# Fitting a nanobody to ribosomal protein uL24

How can one binder cover greasy side chains while satisfying the charges and backbone groups beside them? That is the problem posed by this site on large ribosomal subunit protein uL24 from a Chloroflexota bacterium, where strands and loops mix a tryptophan, isoleucines and cysteines with lysines and an aspartate.

Target sequence: MSNKMKLNDNVWVIAGKDIGKKGQIISIDLNKNKALVSGVNIIKRHQAPRSQSDPGGIIEKEAFIHCSNLKVICPSCDSPTRVGFRLLNDGKRARYCKIQKCNEVID

Starting nanobody: QVQLVESGGGSVQAGGSLRLSCAASGVSDSSSIMGWFRQAPGKQREFVAAINVRVGTTYYADSVKGRFTITRDNAKNTMYLQMDSLKPEDTAVYYCNANDISYPSTASDYWGQGTQVTVSS

In silico complex, binder last:
Amino acid sequence: MSNKMKLNDNVWVIAGKDIGKKGQIISIDLNKNKALVSGVNIIKRHQAPRSQSDPGGIIEKEAFIHCSNLKVICPSCDSPTRVGFRLLNDGKRARYCKIQKCNEVID
Amino acid sequence: QVQLVESGGGSVQAGGSLRLSCAASGVSDSSSIMGWFRQAPGKQREFVAAINVRVGTTYYADSVKGRFTITRDNAKNTMYLQMDSLKPEDTAVYYCNANDISYPSTASDYWGQGTQVTVSS
Repeated sequence: MSNKMKLNDNVWVIAGKDIGKKGQIISIDLNKNKALVSGVNIIKRHQAPRSQSDPGGIIEKEAFIHCSNLKVICPSCDSPTRVGFRLLNDGKRARYCKIQKCNEVID
Repeated sequence: QVQLVESGGGSVQAGGSLRLSCAASGVSDSSSIMGWFRQAPGKQREFVAAINVRVGTTYYADSVKGRFTITRDNAKNTMYLQMDSLKPEDTAVYYCNANDISYPSTASDYWGQGTQVTVSS
């Protein structure tokens, strides 16, 4: 799970209050298995004024969502998918789409 | 171009059933996820159900799980939402949705015009 998602992945939310939304991973916390996803899990936060051009107020920003609520959208078949790993010819590990009709490398 | 047309909305008493249809054109090459959202007056649009049209996996909001069933007829390119055990809280405009793979935002998806569902006590 923690190695299956990477920065800039497109993901689809499969559970929780944001189910049915999609977005791009903008930050990932591998230790806690959580991610920030653009447009997903938006919370309101009070921000104090910082300057004449930044008067503060209530702002909206993404909060972390657990990666178990997400699936990677495969760029080859455009489907939310489970991610597997395989060794490439140069010995590097690459992610692949587990959908049998696709089975393409994601990376 | 993608076009989505909903039908099957109407008025029913609580405990009743309705079946919504979404006829799609152009979506099979542009989307792998089709589904339904709904919006009650004064509320934000909320997810109802979705189906992955490539593999058949279905997803449901907790508020409808066990009562609603999403299916798709690939030959007719039509998606259905069977709504059973309807409650007044299900009253809303129901929108057919297909994801746009080019954009990582639900707001950029393809949407139908909506069909009204009214459930009276």

Numbering runs sequentially along each chain, without an antibody scheme. All structures and binding effects here are computed, not measured. Each variant is made from, and compared with, the incumbent, the best design so far.

## Ser31Arg + Val53Pro + Ile101Gln

What happens when CDR1 gains an arginine, CDR2 a proline and CDR3 a glutamine?

Result: Ser31Arg + Val53Pro + Ile101Gln is predicted to bind far worse. Binder Ile101 rests against target Asp78 in the incumbent, while positions 31 and 53 make no lasting contact. The variant cannot be placed reliably, so the cause is unclear. The starting design stays.

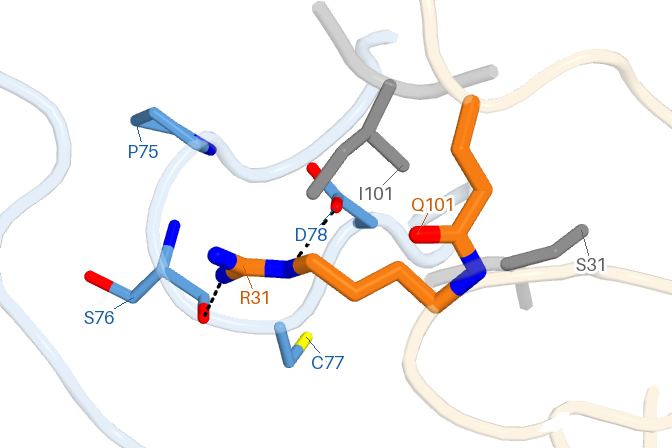
Ile101Gln and Ser31Arg, with old side chains in gray, new ones in orange, and target Pro75, Ser76, Cys77 and Asp78 in blue. The close-ups each come from a single predicted structure, whose polar contacts are dashed; the discussion ignores those that don't recur across predictions.

## Val55Trp + Asn99Gln

How does the site respond to a large ring in CDR2 and a longer amide in CDR3?

Result: Val55Trp + Asn99Gln is predicted to bind better and becomes the incumbent. Valine touches only target Ile99; tryptophan also covers target Cys77 and Lys101 and hydrogen-bonds to Ser79. Asparagine grazes target Lys22, whereas glutamine hydrogen-bonds to target Trp12 and the Gly20 backbone. Extra reach plausibly outweighs the lost packing of binder Ser32 against target Ser79, though neither edit is isolated.

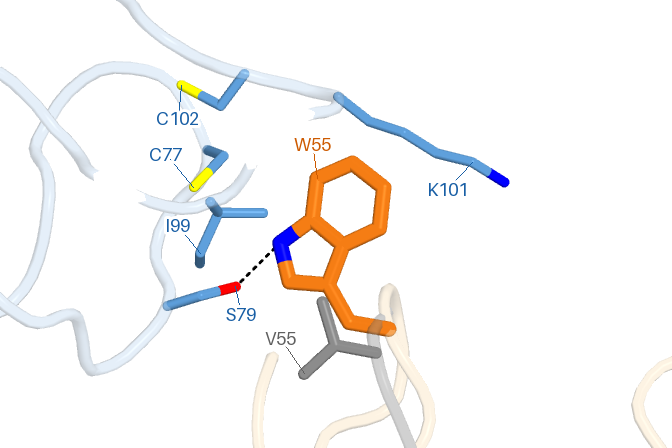
Val55Trp beside target Cys77, Ser79, Ile99, Lys101 and Cys102.

## Ser32Glu + Asp100Leu

Suppose CDR1 gains an acid while CDR3 loses one. What follows?

Result: Ser32Glu + Asp100Leu is expected to hurt greatly and is dropped. Binder Ser32 has no persistent partner in this incumbent, and Asp100 bonds to target Lys22 through backbone, which leucine could also offer. Without a dependable model of the variant, the contacts leave the loss unexplained.

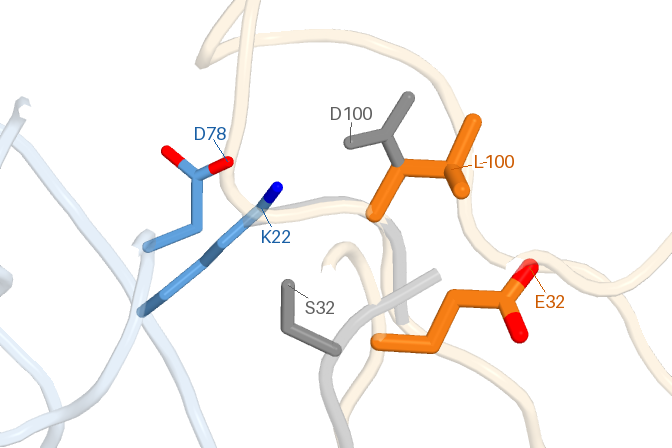
Asp100Leu and Ser32Glu with target Lys22 and Asp78.

## Arg54Lys + Thr57Glu

What comes of exchanging one base for another in CDR2 and adding an acid nearby?

Result: The predicted effect of Arg54Lys + Thr57Glu is positive, and both edits carry forward. Arginine lies against target Cys77 and bonds to its backbone; lysine only brushes it. Neither residue at binder position 57 makes a steady contact here. An acid might suit this lysine-rich site, but the contacts do not account for the gain.

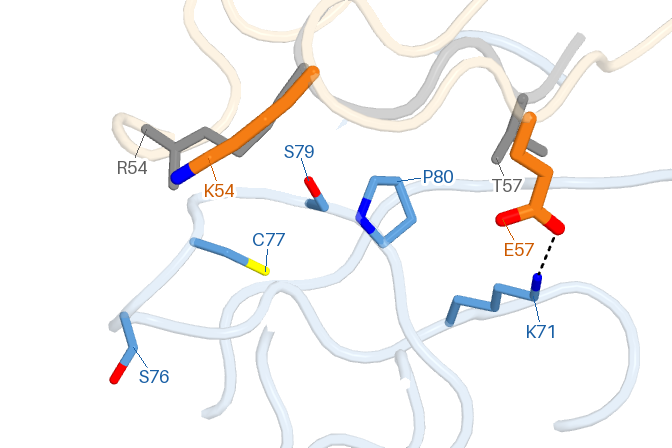
Arg54Lys and Thr57Glu with target Lys71, Ser76, Cys77, Ser79 and Pro80.

## Ser31Arg + Ile101Gln

How do these two edits fare on the new incumbent, without the proline at 53?

Result: Ser31Arg + Ile101Gln is expected to be a much weaker binder, so the incumbent stands. Binder Ile101 now nestles among target Trp12, Lys22, Ile73, Ser79 and Pro80, while glutamine meets just Ile73 and Asp78. Binder Ser102 also leaves target Asp78, and position 31 remains unengaged. Thinner packing may matter in this setting, but the arginine could equally be responsible.

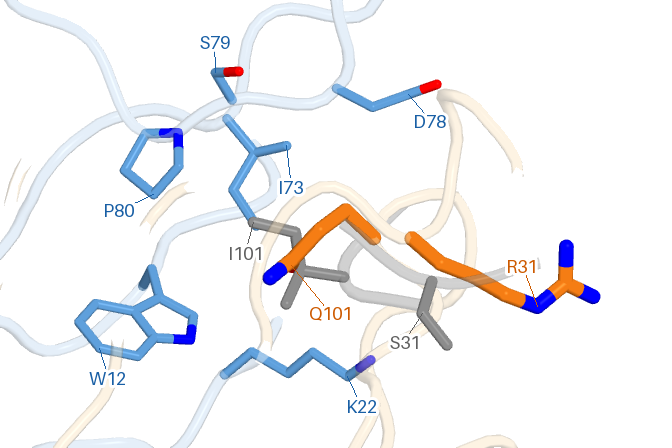
Ile101Gln and Ser31Arg with target Trp12, Lys22, Ile73, Asp78, Ser79 and Pro80.

## Tyr59Gln + Asp109Tyr

What if CDR2 gives up a tyrosine and CDR3 acquires one?

Result: Tyr59Gln + Asp109Tyr is predicted to diminish binding sharply and is set aside. Binder Tyr59 lies on target Trp12 and Ile14, and binder Asp109 forms a salt bridge with target Lys22. No trustworthy complex emerges, so the lost ring and lost charge are both suspects.

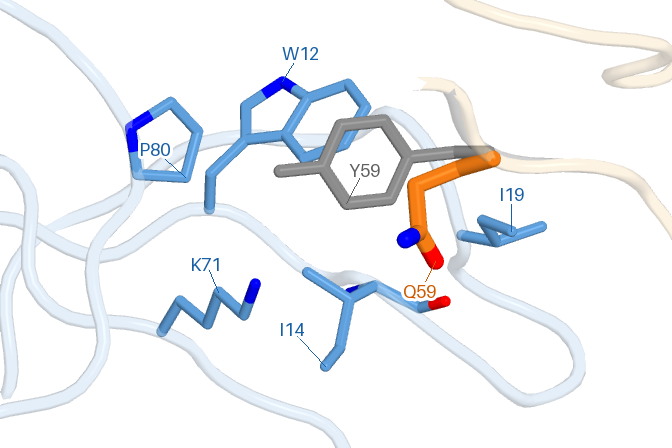
Tyr59Gln overlaid on the incumbent's pose, near target Trp12, Ile14 and Lys71.

## Asp100Trp + Ile101Glu

How does CDR3 fare with a tryptophan at 100 and its acid moved along to 101?

Result: For Asp100Trp + Ile101Glu the predicted effect is strongly negative, and neither edit is kept. In the incumbent, the Asp100 backbone bonds to target Lys22, and Ile101 touches target Trp12, Ile73 and Pro80. Burying a carboxylate there, near target Asp78, could be costly, although the variant's placement is too uncertain to tell.

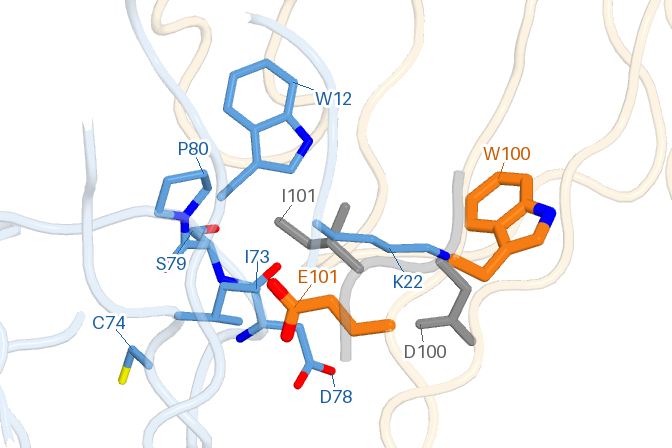
Ile101Glu and Asp100Trp overlaid on the incumbent's pose, with target Trp12, Lys22, Ile73 and Asp78.

## Tyr59Glu + Asp109Ile

What about an acid at 59 and a branched hydrocarbon at 109?

Result: Tyr59Glu + Asp109Ile is predicted to bind much worse and is discarded. Its binding geometry is unresolved. Glutamate presumably covers target Trp12 and Ile14 less well than tyrosine, and isoleucine cannot replace the salt bridge to target Lys22.

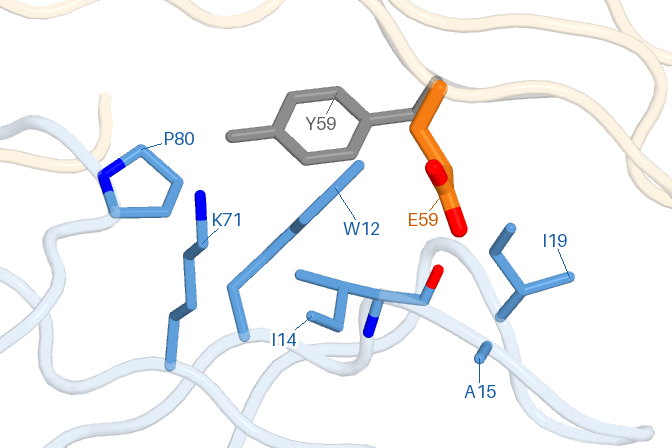
Tyr59Glu overlaid on the incumbent's pose, near target Trp12, Ile14 and Lys71.

## Pro104Leu + Ser105Asn

What does replacing a CDR3 proline and its neighbour do?

Result: Pro104Leu + Ser105Asn leaves predicted binding about the same, and the incumbent remains. Proline skims target Asn10, Lys22 and Gly23; leucine settles against these and Gln24. However, the backbone hydrogen bonds from binder positions 100 and 105 to target Lys22 disappear. Gains and losses may cancel.

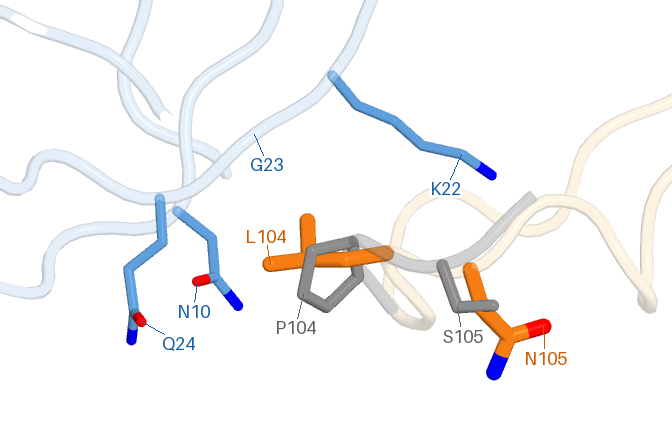
Pro104Leu and Ser105Asn with target Asn10, Lys22, Gly23 and Gln24.

## Tyr59Met + Pro104Tyr

Now position 59 gets a flexible, nonpolar chain and 104 an aromatic ring. What would you expect?

Result: A large negative effect is predicted for Tyr59Met + Pro104Tyr, which is not kept. The edits remove the ring over target Trp12 and Ile14 and a proline that hardly meets the target. With no reliable structure, we can only suspect that greasiness alone is insufficient at 59, or that the new tyrosine disturbs CDR3.

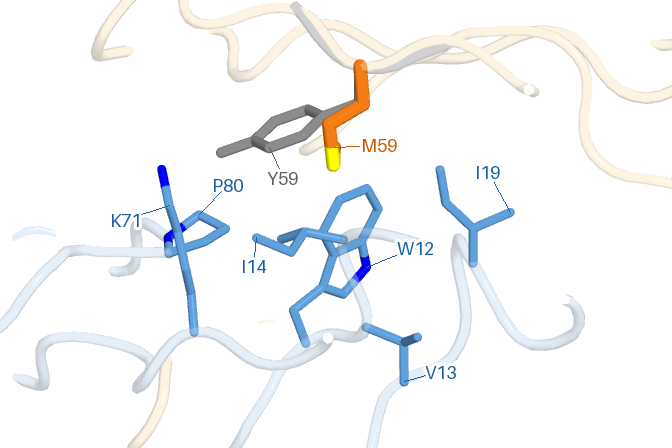
Tyr59Met overlaid on the incumbent's pose, near target Trp12, Ile14 and Ile19.

## Pro104Gln + Asp109Trp

What happens when 104 and 109 change while Tyr59 stays?

Result: Pro104Gln + Asp109Trp is expected to hurt badly, leaving the incumbent in place. Tryptophan leans on target Gly20 and Lys21 but forfeits the salt bridge to Lys22, and glutamine loses proline's faint contacts. Binder Ser102 and Tyr103 gain backbone bonds to target Lys22 and Asn10, respectively, while binder Asp100 loses its bond to Lys22 and Ile101 leaves target Ile73. The new contacts apparently fail to repay these losses.

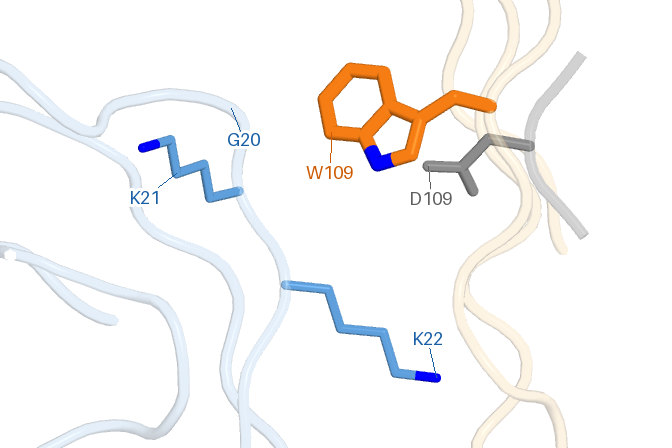
Asp109Trp with target Gly20, Lys21 and Lys22.

## Ile101Leu + Thr106Asn

What follows from shifting a methyl branch at 101 and placing an amide at 106?

Result: Ile101Leu + Thr106Asn is predicted to boost binding and takes over as incumbent. Leucine keeps isoleucine's contacts with target Trp12, Lys22, Ile73 and Pro80, losing Ser79. Unlike the unengaged threonine, asparagine presses against target Lys22 and bonds to its backbone. Binder Tyr59 gains a hydrogen bond to target Lys71, while binder Ser102 leaves target Asp78. The added polar contacts may explain the gain.

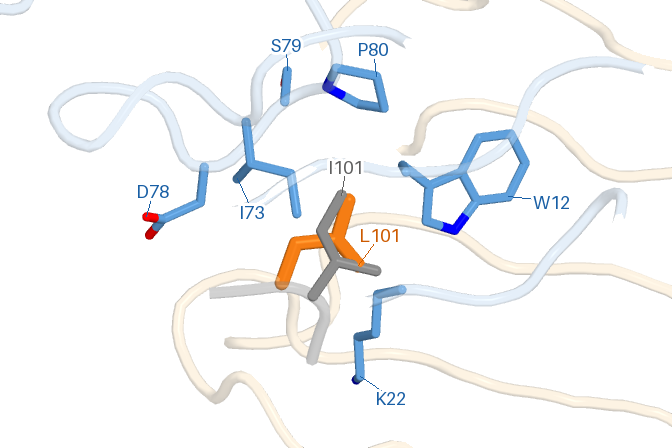
Ile101Leu among target Trp12, Lys22, Ile73 and Pro80.

## Glu57Asp + Tyr103Lys

How do a shorter acid in CDR2 and a lysine in CDR3 compare?

Result: The predicted effect of Glu57Asp + Tyr103Lys is roughly neutral, so neither carries forward. Binder Glu57 by now forms a salt bridge with target Lys71, which aspartate fails to keep. Binder Lys103 makes a backbone bond to target Lys22, which tyrosine merely grazes. One change may offset the other.

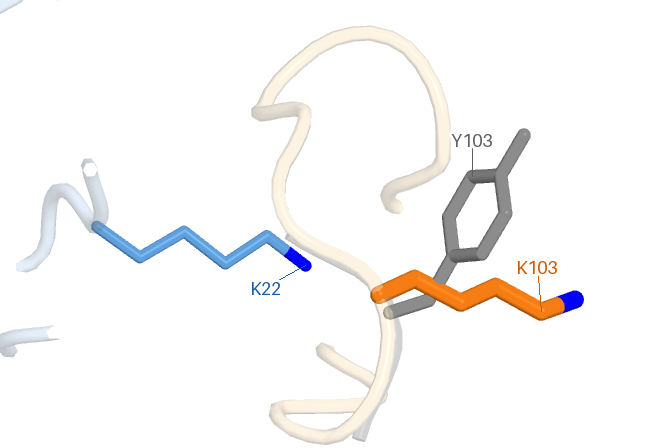
Tyr103Lys beside target Lys22.

## Asp29Phe + Asn52Pro + Leu101Gln

What happens with phenylalanine in CDR1, proline in CDR2 and glutamine in CDR3?

Result: Asp29Phe + Asn52Pro + Leu101Gln is expected to be a stronger binder and becomes the incumbent. Position 29 has no regular partner either way. Binder position 52 trades a hydrogen bond to target Ser79 for packing against Pro80. Glutamine keeps target Ile73 and adds Asp78, leaving Trp12, Lys22 and Pro80.

Elsewhere, binder Ser31 now touches and hydrogen-bonds to target Asp78, and binder Trp55 reaches target Cys102, although binder Ser32, Trp55 and Asn106 lose hydrogen bonds. Earlier variants with Gln101 also carried Ser31Arg, so glutamine may be acceptable when serine remains, though other differences prevent a clean comparison.

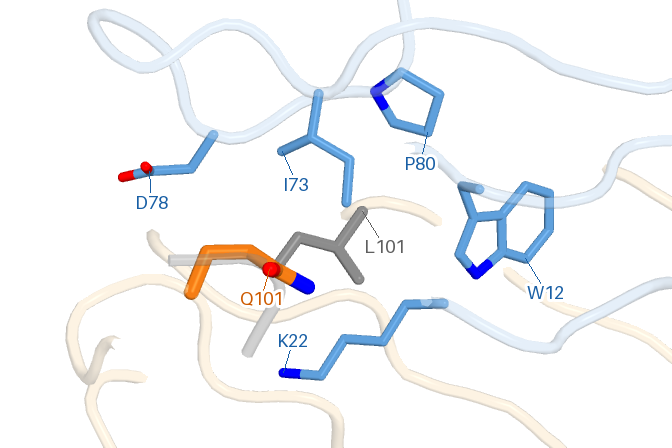
Leu101Gln with target Trp12, Lys22, Ile73, Asp78 and Pro80.

## Trp55Val + Gln99Asn

In this altered interface, what does restoring the original residues at 55 and 99 do?

Result: Trp55Val + Gln99Asn is predicted to diminish binding greatly and is rejected. Valine retains target Ile99 but loses Cys77, Lys101 and Cys102. Asparagine rests on target Lys22 instead of bonding to Trp12 and Gly20. Binder Ser31 also loses target Asp78, and binder Ser108 its bond to target Lys22. The reversal supports the value of the larger pair without separating them.

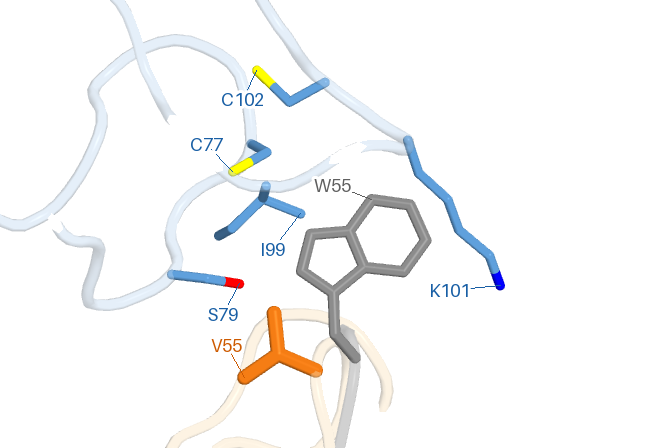
Trp55Val with target Cys77, Ser79, Ile99, Lys101 and Cys102.

## Ser31Lys + Asp100Leu

What comes of a lysine near target Asp78, together with a leucine at 100?

Result: Ser31Lys + Asp100Leu is predicted to bind far worse, and the incumbent holds. Despite its opposite charge, lysine scarcely meets target Asp78, serine's hydrogen-bond partner. Position 100 goes from a glancing contact to a backbone bond with target Lys22, and binder Phe47 gains target Trp12. However, binder Pro52 loses target Pro80, and binder Ser108 its bond to Lys22. A long base may fit poorly at 31, but Asp100Leu also appeared in an earlier large loss.

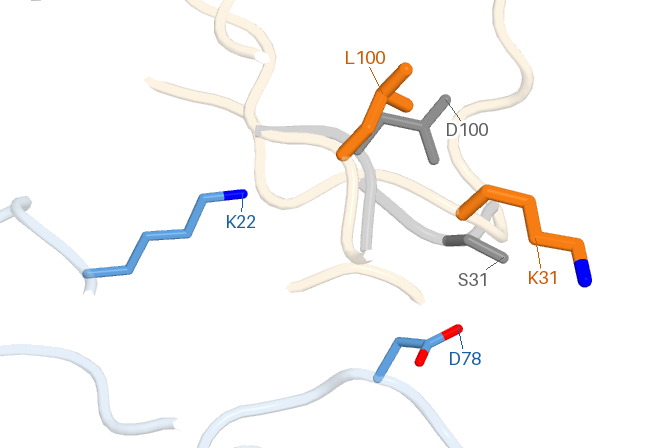
Ser31Lys and Asp100Leu with target Lys22 and Asp78.

## What this target asks of a binder

The overall best design, predicted to bind far better than the start, carries Asp29Phe + Asn52Pro + Arg54Lys + Val55Trp + Thr57Glu + Asn99Gln + Ile101Gln + Thr106Asn.

Final sequence: QVQLVESGGGSVQAGGSLRLSCAASGVSFSSSIMGWFRQAPGKQREFVAAIPVKWGETYYADSVKGRFTITRDNAKNTMYLQMDSLKPEDTAVYYCNAQDQSYPSNASDYWGQGTQVTVSS

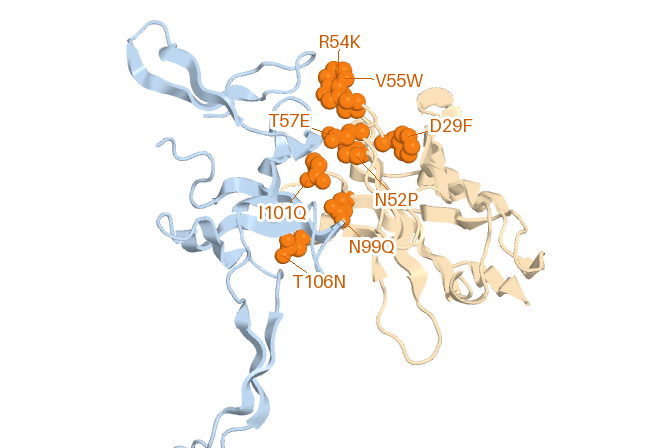
The final complex, with the target pale blue, the binder pale orange and side chains that differ from the start as orange spheres.

The predictions favor nonpolar cover for target Trp12, Ile14, Ile19, Gly20 and Pro80, supplied by binder Ile33, Phe37, Phe47, Ala50, Pro52 and Tyr59. The best-supported pair is a large aromatic at 55, spanning target Cys77, Ile99, Lys101 and Cys102, with a glutamine at 99 that reaches target Trp12 and the Gly20 backbone.

Around these, they favor polar partners for the target's charges: binder Ser31 for Asp78, binder Glu57 and Tyr59 for Lys71, and binder Ser108 for Lys22. Binder position 101 accepts isoleucine, leucine or, in the final setting, glutamine against target Ile73.

They disfavor long bases at 31, an acid at 101, bulky hydrophobes replacing Asp100 or Asp109, and the loss of Tyr59. Each warning comes from combined edits, so none proves that a single residue is to blame.